# Designing a minibinder against a Chloroflexota sigma factor

A phenylalanine lies among the helices of this site, with leucines beside it and a run of glutamates nearby. The target is a Sigma-70 family RNA polymerase sigma factor from Chloroflexota, possibly a single domain of it, and the binder is a 65-residue helical miniprotein. Every structure and outcome here is computed, and none is measured.

Target: MTTDSELLSRLARSERQAFAEVYDTFSPGLYRYAYRLLGDAETAEECMAETFSRFLEALRRGKGPRDYLQAYLYRVAHNWITDFYHRSPPPADELPETQPAPDPLPESETIRREGQARLRAALAQLTPEQRQVIALKYLEELENEEVARILEKPVGAVKSLQHRALTSLKRLLTKDVTDDR

Starting binder: MKKLSKAELRREIFKQLSIIAFSFINSNGKKSELEKVYNQLVKKSGKKVDARVIKFVKRLLRRFA

Structure prediction before any mutation:
Amino acid sequence: MTTDSELLSRLARSERQAFAEVYDTFSPGLYRYAYRLLGDAETAEECMAETFSRFLEALRRGKGPRDYLQAYLYRVAHNWITDFYHRSPPPADELPETQPAPDPLPESETIRREGQARLRAALAQLTPEQRQVIALKYLEELENEEVARILEKPVGAVKSLQHRALTSLKRLLTKDVTDDR
Amino acid sequence: MKKLSKAELRREIFKQLSIIAFSFINSNGKKSELEKVYNQLVKKSGKKVDARVIKFVKRLLRRFA
């Protein structure tokens, strides 16, 4: 893992390769994070594009992050997603659906697709903050302190939110497995 | 060996445009320099440039104004 401090120092020295490294290092995770929360590829790309545009603006103004570059980038994406939810909250019981596959998938891909659909359905039933903490903690595998920096909350609040979100998610996923309606 | 999907190509273009924009902010570049790059990209592509790429470049120009 490239250190955030080293990358930020190279950016301050105007190294183009450092910016390319930042983009390559963080854009896949930012896209995954946004896609898993928004359920739409175009909207996730828009979130990613806006994140880097705001990063460039902050750098231009001399107000870019001085440390914790990953937390900064995810915080920008988080804020965009939060604003998006306030404009167009997803229905409580609906999945952010993708188009049905037009042709049969291999069996292993079918199982993976069903697991991803179940996860999205369960995430859709969480509050936006709960959904975001699960995505950051368990899908992006970030530590609690990093998640706290991204969400701009004390670590204790992150742990409490994580506990509630995980409890709800576990219940929702177990309910699907038990086949009990 | 495999060609990029349309989405992968679009994301690569976003990367390259962002690197160009970064170069202009660190050179104390004038707004006209960034506009010149934008105009060249749009004119060379004509109407074949993905609308999301055009939207992204316009966003960069607005932020750097």
């Amino acid at each position: 893992m490239t250190t955030d401090s080293e990358l930020l120092s190279r950016l301050a020295r105007s190294e183009r390769q450092a910016f390319a490294e930042v983009y390559d290092t963080f854009s896949p995770g930012l896209y995954r994070y946004a896609y898993r929360l928004l359920g739409d590829a175009e909207t996730a790309e828009e979130c990613m594009a806006e994140t880097f545009s705001r990063f460039l603006e902050a750098l231009r103004r001399g107000k870019g992050p001085r440390d914790y570059l990953q937390a900064y980038l995810y915080r920008v994406a988080h804020n965009w997603i939060t604003d998006f939810y306030h404009r167009s909250p997803p229905p409580a019981d609906e999945l952010p659906e993708t188009q049905p596959a037009p042709d049969p998938l291999p069996e292993s891909e079918t199982i993976r697709r069903e697991g991803q659909a179940r996860l999205r359905a369960a995430l859709a039933q969480l509050t936006p903050e709960q959904r975001q903490v699960i995505a950051l903690k368990y899908l992006e595998e970030l530590e609690n302190e990093e998640v706290a920096r991204i969400l701009e909350k004390p670590v204790g609040a992150v742990k409490s939110l994580q506990h509630r979100a995980l409890t709800s998610l576990k219940r929702l996923l177990t309910k699907d497995v038990t086949d009990d309606r | 060996m495999k060609k990029l999907s349309k989405a992968e190509l679009r994301r690569e273009i976003f990367k390259q445009l962002s690197i160009i924009a970064f170069s202009f902010i660190n050179s104390n570049g004038k707004k006209s320099e960034l506009e010149k790059v934008y105009n060249q990209l749009v004119k060379k592509s004509g109407k074949k440039v993905d609308a999301r790429v055009i939207k992204f470049v316009k966003r960069l120009l607005r932020r750097f104004a």

At the start, the binder's first helix lays Ile19 and Phe22 against target Phe19. Its third helix offers Arg52, Lys55, Arg59 and Arg63 to the target's glutamates. Each trial makes its replacements in the parent, meaning the best design so far.

## 1. I19L+F56Y+F64L

If I19L+F56Y+F64L is made, binding is likely to be better. Binder Leu19 inherits the isoleucine's neighbors, target Arg16, Phe19 and Ala20, and binder Tyr56 stays on target Ala49. Binder Leu64 gives up target Leu56 but keeps target Arg60, adding a hydrogen bond from its own backbone. These small shifts do not explain the gain. This variant becomes the parent.

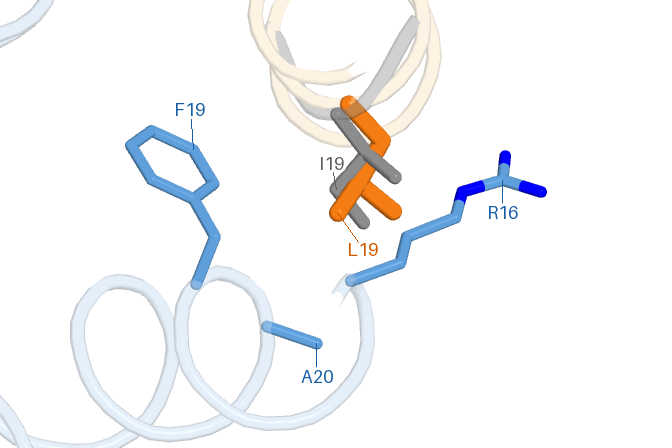
I19L beside target Arg16, Phe19 and Ala20, with the old side chain gray, the new one orange and target residues blue. These views use one predicted model apiece and draw its polar contacts as dashes; the text counts only contacts that most of the models share.

## 2. R52E+L60M+L64I

Incorporating R52E+L60M+L64I is predicted to reduce affinity sharply. Binder Glu52 puts a negative charge near target Glu42, a plausible source of repulsion. Binder Met60 shifts from target Ser53 to Leu56, while binder Ile64 holds target Arg60 through the backbone alone. The parent stays.

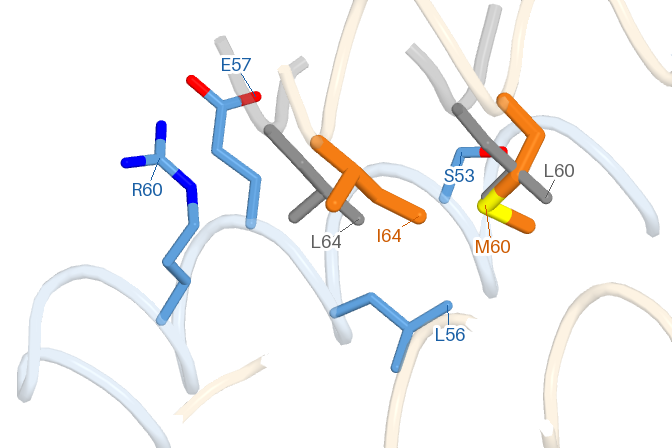
L64I and L60M with target Ser53, Leu56, Glu57 and Arg60.

## 3. S18V+A21Y+R63Q

The predicted effect of S18V+A21Y+R63Q on target engagement is a large reduction. The variant cannot be placed reliably, so only the parent's contacts offer clues. Binder Arg63 pairs with target Glu50 and Glu57, salt bridges that neutral glutamine cannot make. Tyrosine may also be too bulky where binder Ala21 grazes target Leu56.

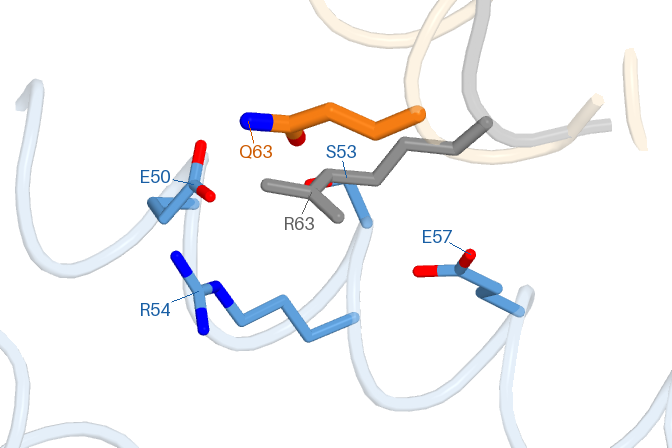
R63Q laid onto the parent's pose, with target Glu50, Ser53, Arg54 and Glu57.

## 4. S18Y+F22Y+L64I

Against the parent, S18Y+F22Y+L64I loses heavily on predicted affinity. Yet binder Tyr18 reaches beyond target Phe19 to Tyr23, Ala49, Phe52 and Leu56, and binder Tyr22 keeps the phenylalanine's contacts while hydrogen-bonding to the backbone of target Leu11. Burying hydroxyls may cost more than the new contacts repay. Binder Ile64 again loses its side-chain contact with target Arg60, so the tyrosines need not be responsible.

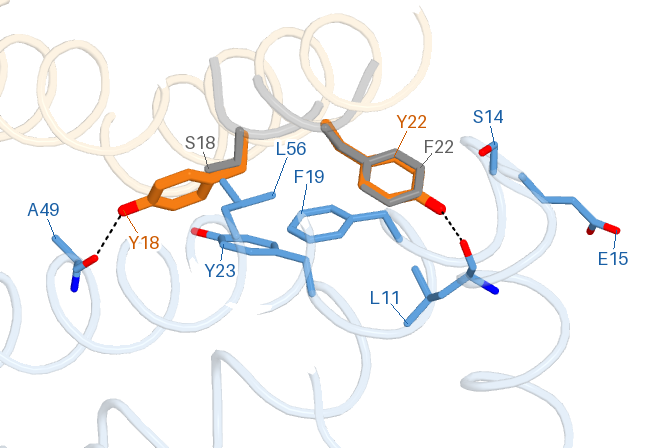
F22Y and S18Y among target Leu11, Ser14, Glu15, Phe19, Tyr23, Ala49 and Leu56.

## 5. L19I+A21L+L64E

The L19I+A21L+L64E mutant is expected to bind much less avidly than the parent. Restoring binder Ile19 leaves its neighbors unchanged, and binder Leu21 rests more fully on target Leu56. The clearest loss is at binder Glu64, which lets go of target Arg60 despite their opposite charges. That position may be better served by nonpolar contact along the arginine's stem.

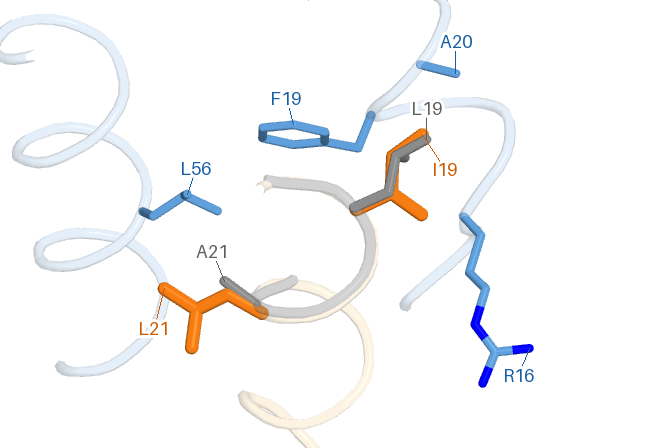
L19I and A21L with target Arg16, Phe19, Ala20 and Leu56.

## 6. R52Q+R63K+A65Y

By the model's reckoning, R52Q+R63K+A65Y is a weaker binder than the parent. Binder Lys63 keeps the salt bridge to target Glu50 but loses the one to Glu57 and the hydrogen bond to Ser53. Arginine's broad guanidinium group probably serves several partners better than a single amine does. Binder Gln52 only brushes target Glu42 and Glu46, and binder Tyr65 drops the backbone hydrogen bond that alanine makes to target Arg60.

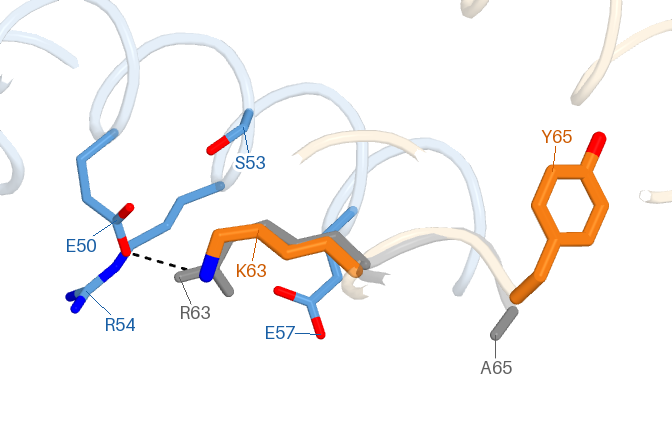
R63K and A65Y, shown with target Glu50, Ser53, Arg54 and Glu57.

## 7. N26F+R52K+R59I

With N26F+R52K+R59I, binding is likely to be poorer. Binder Ile59 forfeits the arginine's salt bridges to target Glu46 and Glu50, and binder Phe26 trades a hydrogen bond to target Ser14 for simple contact. Binder Lys52 gains a salt bridge to target Glu42, apparently too little to offset those polar losses.

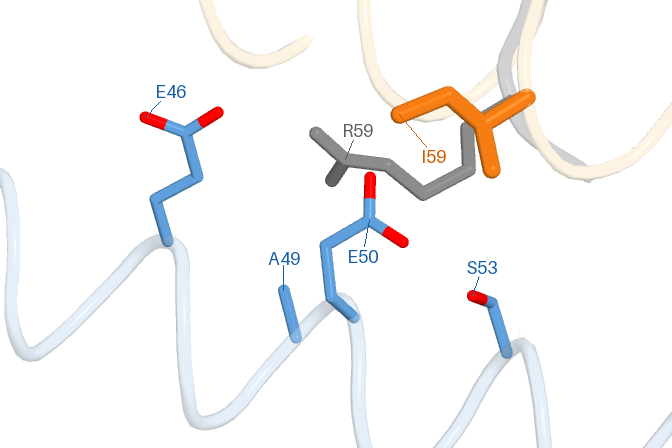
R59I with target Glu46, Ala49, Glu50 and Ser53.

## 8. A21V+F22W+R52Y

Incorporating A21V+F22W+R52Y is expected to cut affinity severely. Binder Trp22 hydrogen-bonds to the backbone of target Glu15 but loses target Arg16, and binder Leu19 and Lys15 also shed contacts. The larger ring, or binder Val21 pressing on target Leu56, may unseat the first helix. Binder Tyr52 leaves target Glu42 for the backbone of Glu45 and Glu46.

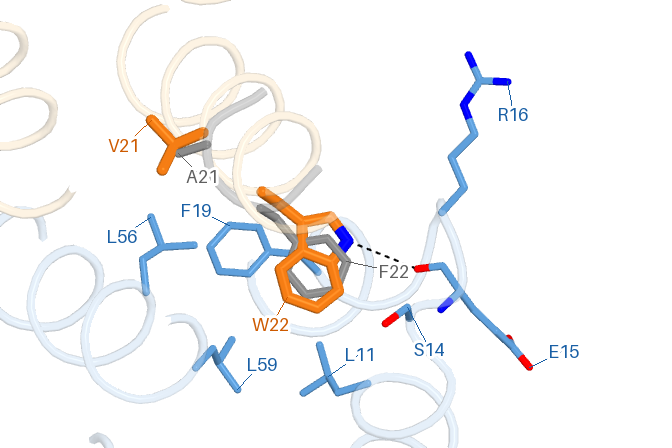
F22W and A21V among target Leu11, Ser14, Glu15, Arg16, Phe19, Leu56 and Leu59.

## 9. R11H+F14I+S45M

For R11H+F14I+S45M, predicted target engagement is improved over the parent. Binder Arg11 touches target Tyr31 in the parent, whereas His11 hydrogen-bonds to target Glu45 and lies against Met48. Binder Ile14 makes lighter contact than the phenylalanine, binder Met45 has no lasting contact, and binder Arg52 regains its salt bridge to target Glu45. A better fit around that glutamate is plausible, though no replacement is tested alone. This variant becomes the parent.

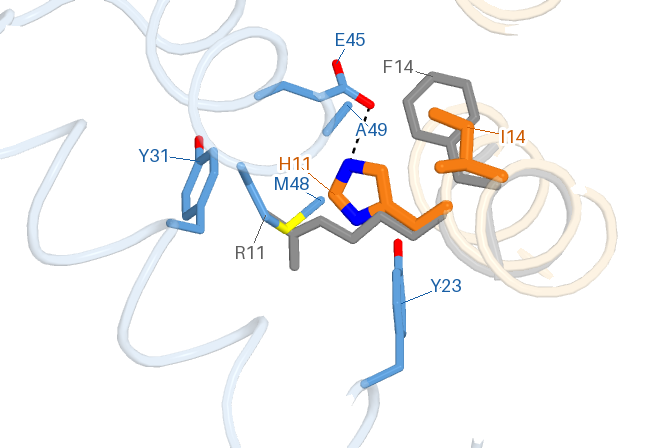
R11H and F14I with target Tyr23, Tyr31, Glu45, Met48 and Ala49.

## 10. F24L+R52L+L60N

Against the parent, F24L+R52L+L60N roughly ties on predicted affinity. Binder Leu52 lies along target Glu45 and Glu46 without a salt bridge, and binder His11 turns from target Glu45 toward Tyr23 and Ser27. New polar contacts may compensate: binder Asn60 hydrogen-bonds to target Ser53, and binder Arg10 pairs with target Glu42. Binder position 24 remains off the interface. The parent is kept.

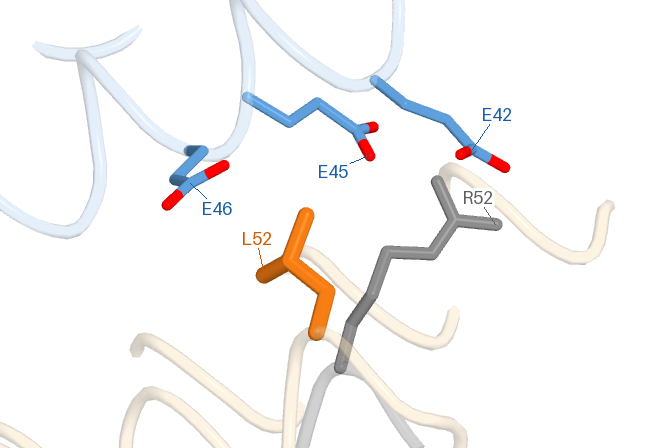
R52L with target Glu42, Glu45 and Glu46.

## 11. R10L+F24S+Y56V

The R10L+F24S+Y56V mutant is predicted to bind far less avidly than the parent. Binder Leu10 loses the salt bridge to target Glu45, and binder Val56 scarcely reaches target Ala49, where tyrosine covers both Ala49 and Ser53. Such small target side chains probably need a large partner to fill the space above them. Binder Ser24 is off the interface, though it could affect the fold.

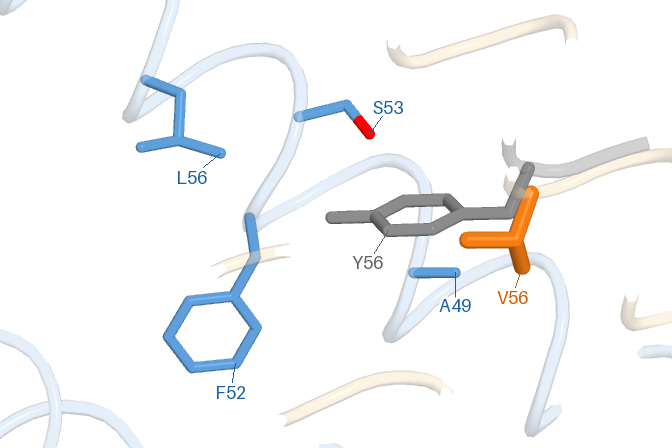
Y56V with target Ala49, Phe52, Ser53 and Leu56.

## 12. G29P+M45A+I54K

The model rates G29P+M45A+I54K a weaker binder than the parent. None of the replaced residues holds a lasting target contact, and binder Pro29 merely skims target Arg60. The contacts do not explain the drop; a stiffened loop or looser packing within the binder might.

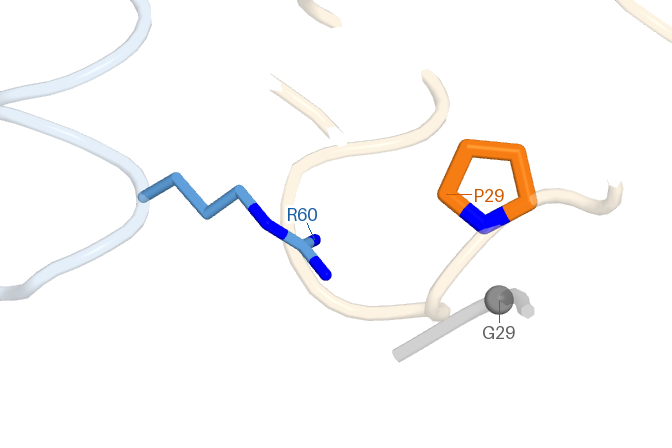
G29P beside target Arg60.

## 13. K15F+L19V+Y56A

If K15F+L19V+Y56A is made, binding is likely to be much poorer. No dependable binding arrangement emerges. Phenylalanine cannot reproduce binder Lys15's salt bridge to target Asp24, and the other two replacements shrink side chains that cover target Phe19 and Ala49. Any of these could contribute.

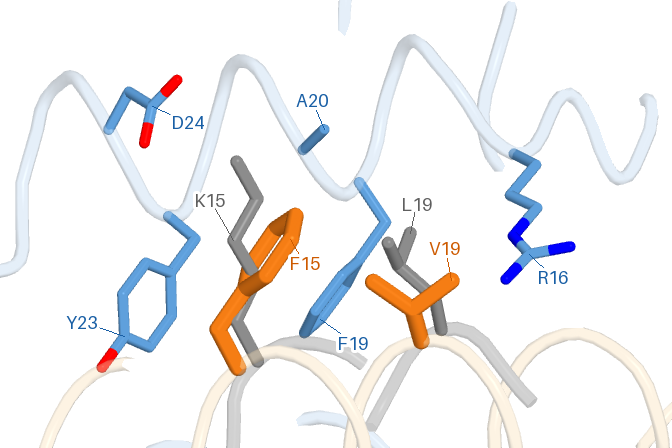
K15F and L19V with target Arg16, Phe19, Ala20, Tyr23 and Asp24.

## 14. H11I+K15R+L19Q

Incorporating H11I+K15R+L19Q is predicted to lower affinity. Binder Ile11 stays against target Glu45 and Met48 but cannot make histidine's hydrogen bond. Binder Arg15 keeps the salt bridge to target Asp24 while losing Ala20. Binder Gln19 only grazes target Arg16, Phe19 and Ala20, suggesting that an amide suits this largely nonpolar patch poorly.

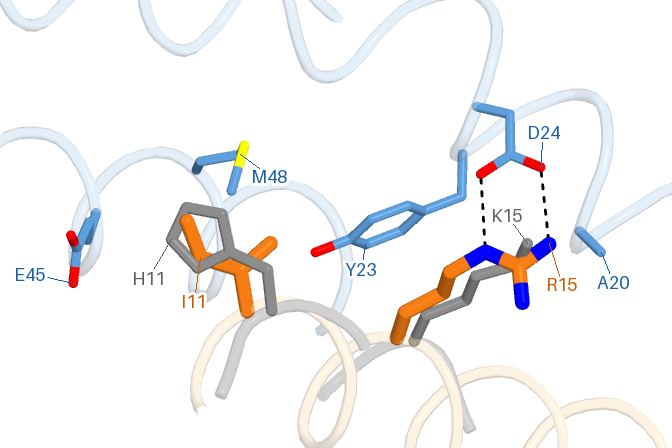
H11I and K15R with target Ala20, Tyr23, Asp24, Glu45 and Met48.

## 15. L19K+F22S+L64H

With L19K+F22S+L64H, predicted target engagement falls far below the parent's. The model cannot settle on a bound position. All three replacements exchange hydrophobic side chains for polar ones. Serine removes the binder ring that spans target Leu11, Phe19, Leu56 and Leu59, and binder Lys19 would bring a positive charge near target Arg16.

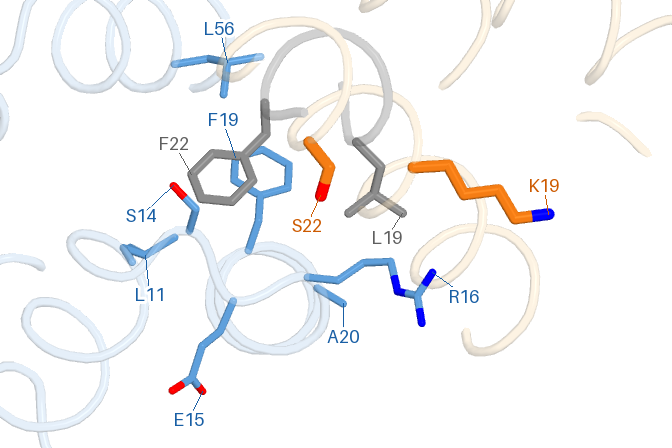
F22S and L19K among target Leu11, Ser14, Glu15, Arg16, Phe19, Ala20 and Leu56.

## 16. L19F+L60I+L64A

Against the parent, L19F+L60I+L64A loses by a wide margin on predicted affinity. Its placement is uncertain even though all three positions stay nonpolar, which suggests that shape matters too. Binder Phe19 may crowd target Ala20, binder Ile60 branches close to the backbone opposite target Ser53, and binder Ala64 is probably too short to cover target Leu56 and Arg60.

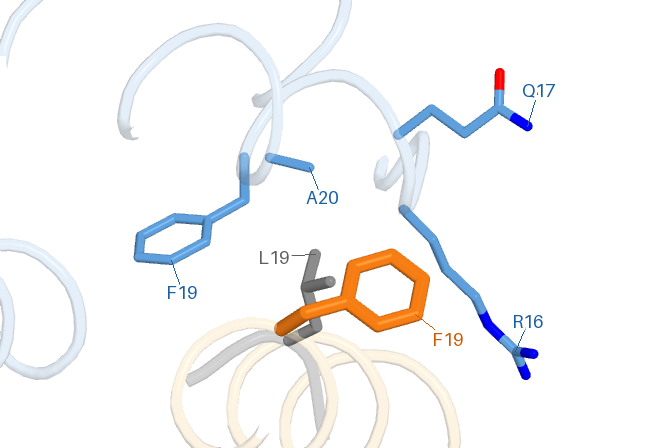
L19F with target Arg16, Gln17, Phe19 and Ala20.

## 17. K55D+R59W+R63Y

The K55D+R59W+R63Y mutant is expected to bind much less avidly than the parent. No trustworthy complex is obtained. The replacements remove the binder charges that pair with target Glu46, Glu50 and Glu57, and binder Asp55 would face Glu46 with like charge. Lost charge complementarity is the likeliest explanation.

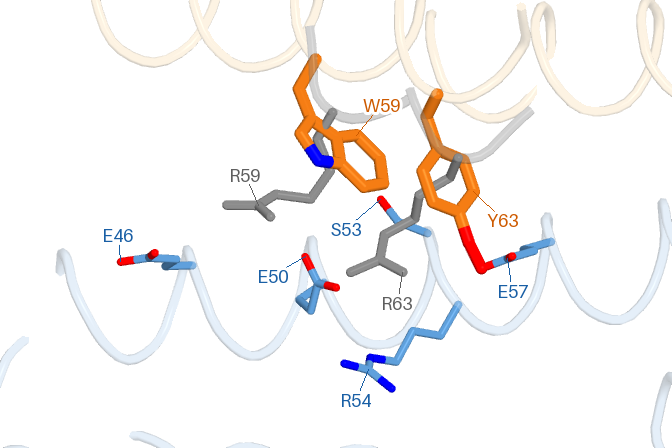
R63Y and R59W with target Glu46, Glu50, Ser53, Arg54 and Glu57.

## The best design and what the target wants

The best design is the trial 9 variant, carrying R11H+F14I+I19L+S45M+F56Y+F64L. It is predicted to bind far better than the starting design, with a confidently modelled interface.

Final binder: MKKLSKAELRHEIIKQLSLIAFSFINSNGKKSELEKVYNQLVKKMGKKVDARVIKYVKRLLRRLA

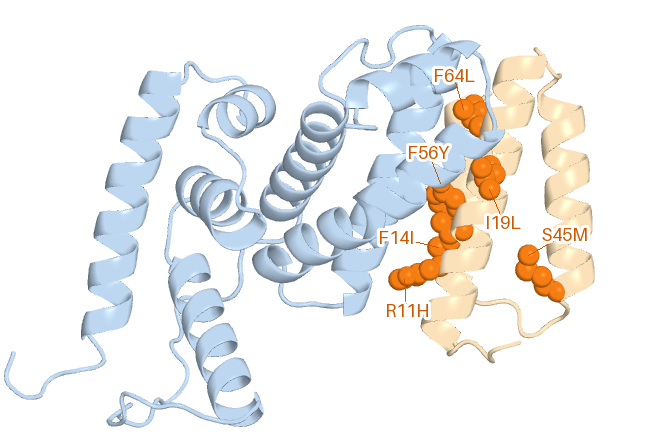
The final complex, with the target pale blue, the binder pale orange and side chains that differ from the start as orange spheres.

Because replacements always come in groups, each position's preference is an inference. The predictions favor a closely fitted hydrophobic center: binder Phe22 among target Leu11, Phe19, Leu56 and Leu59, binder Leu19 over target Phe19 and Ala20, and small residues at binder positions 18 and 21. On the third helix, they favor an aromatic at binder position 56 over target Ala49, and binder Leu64 against target Leu56 and Arg60.

Around that center, they favor positive charge facing the target's acids: binder Lys15 for Asp24, binder Arg10 for Glu45, binder Lys55 for Glu46, binder Arg59 for Glu50, and binder Arg63 for Glu50 and Glu57. Binder His11 and Asn26 add hydrogen bonds to target Glu45 and Ser14. Binder positions 52 and 60 look more flexible, accepting leucine and asparagine in one variant.

The predictions disfavor acidic side chains opposite the glutamates, polar residues at binder positions 19 and 64, resizing binder Phe22, and shrinking binder Tyr56. Extra contacts alone do not ensure a better predicted binder.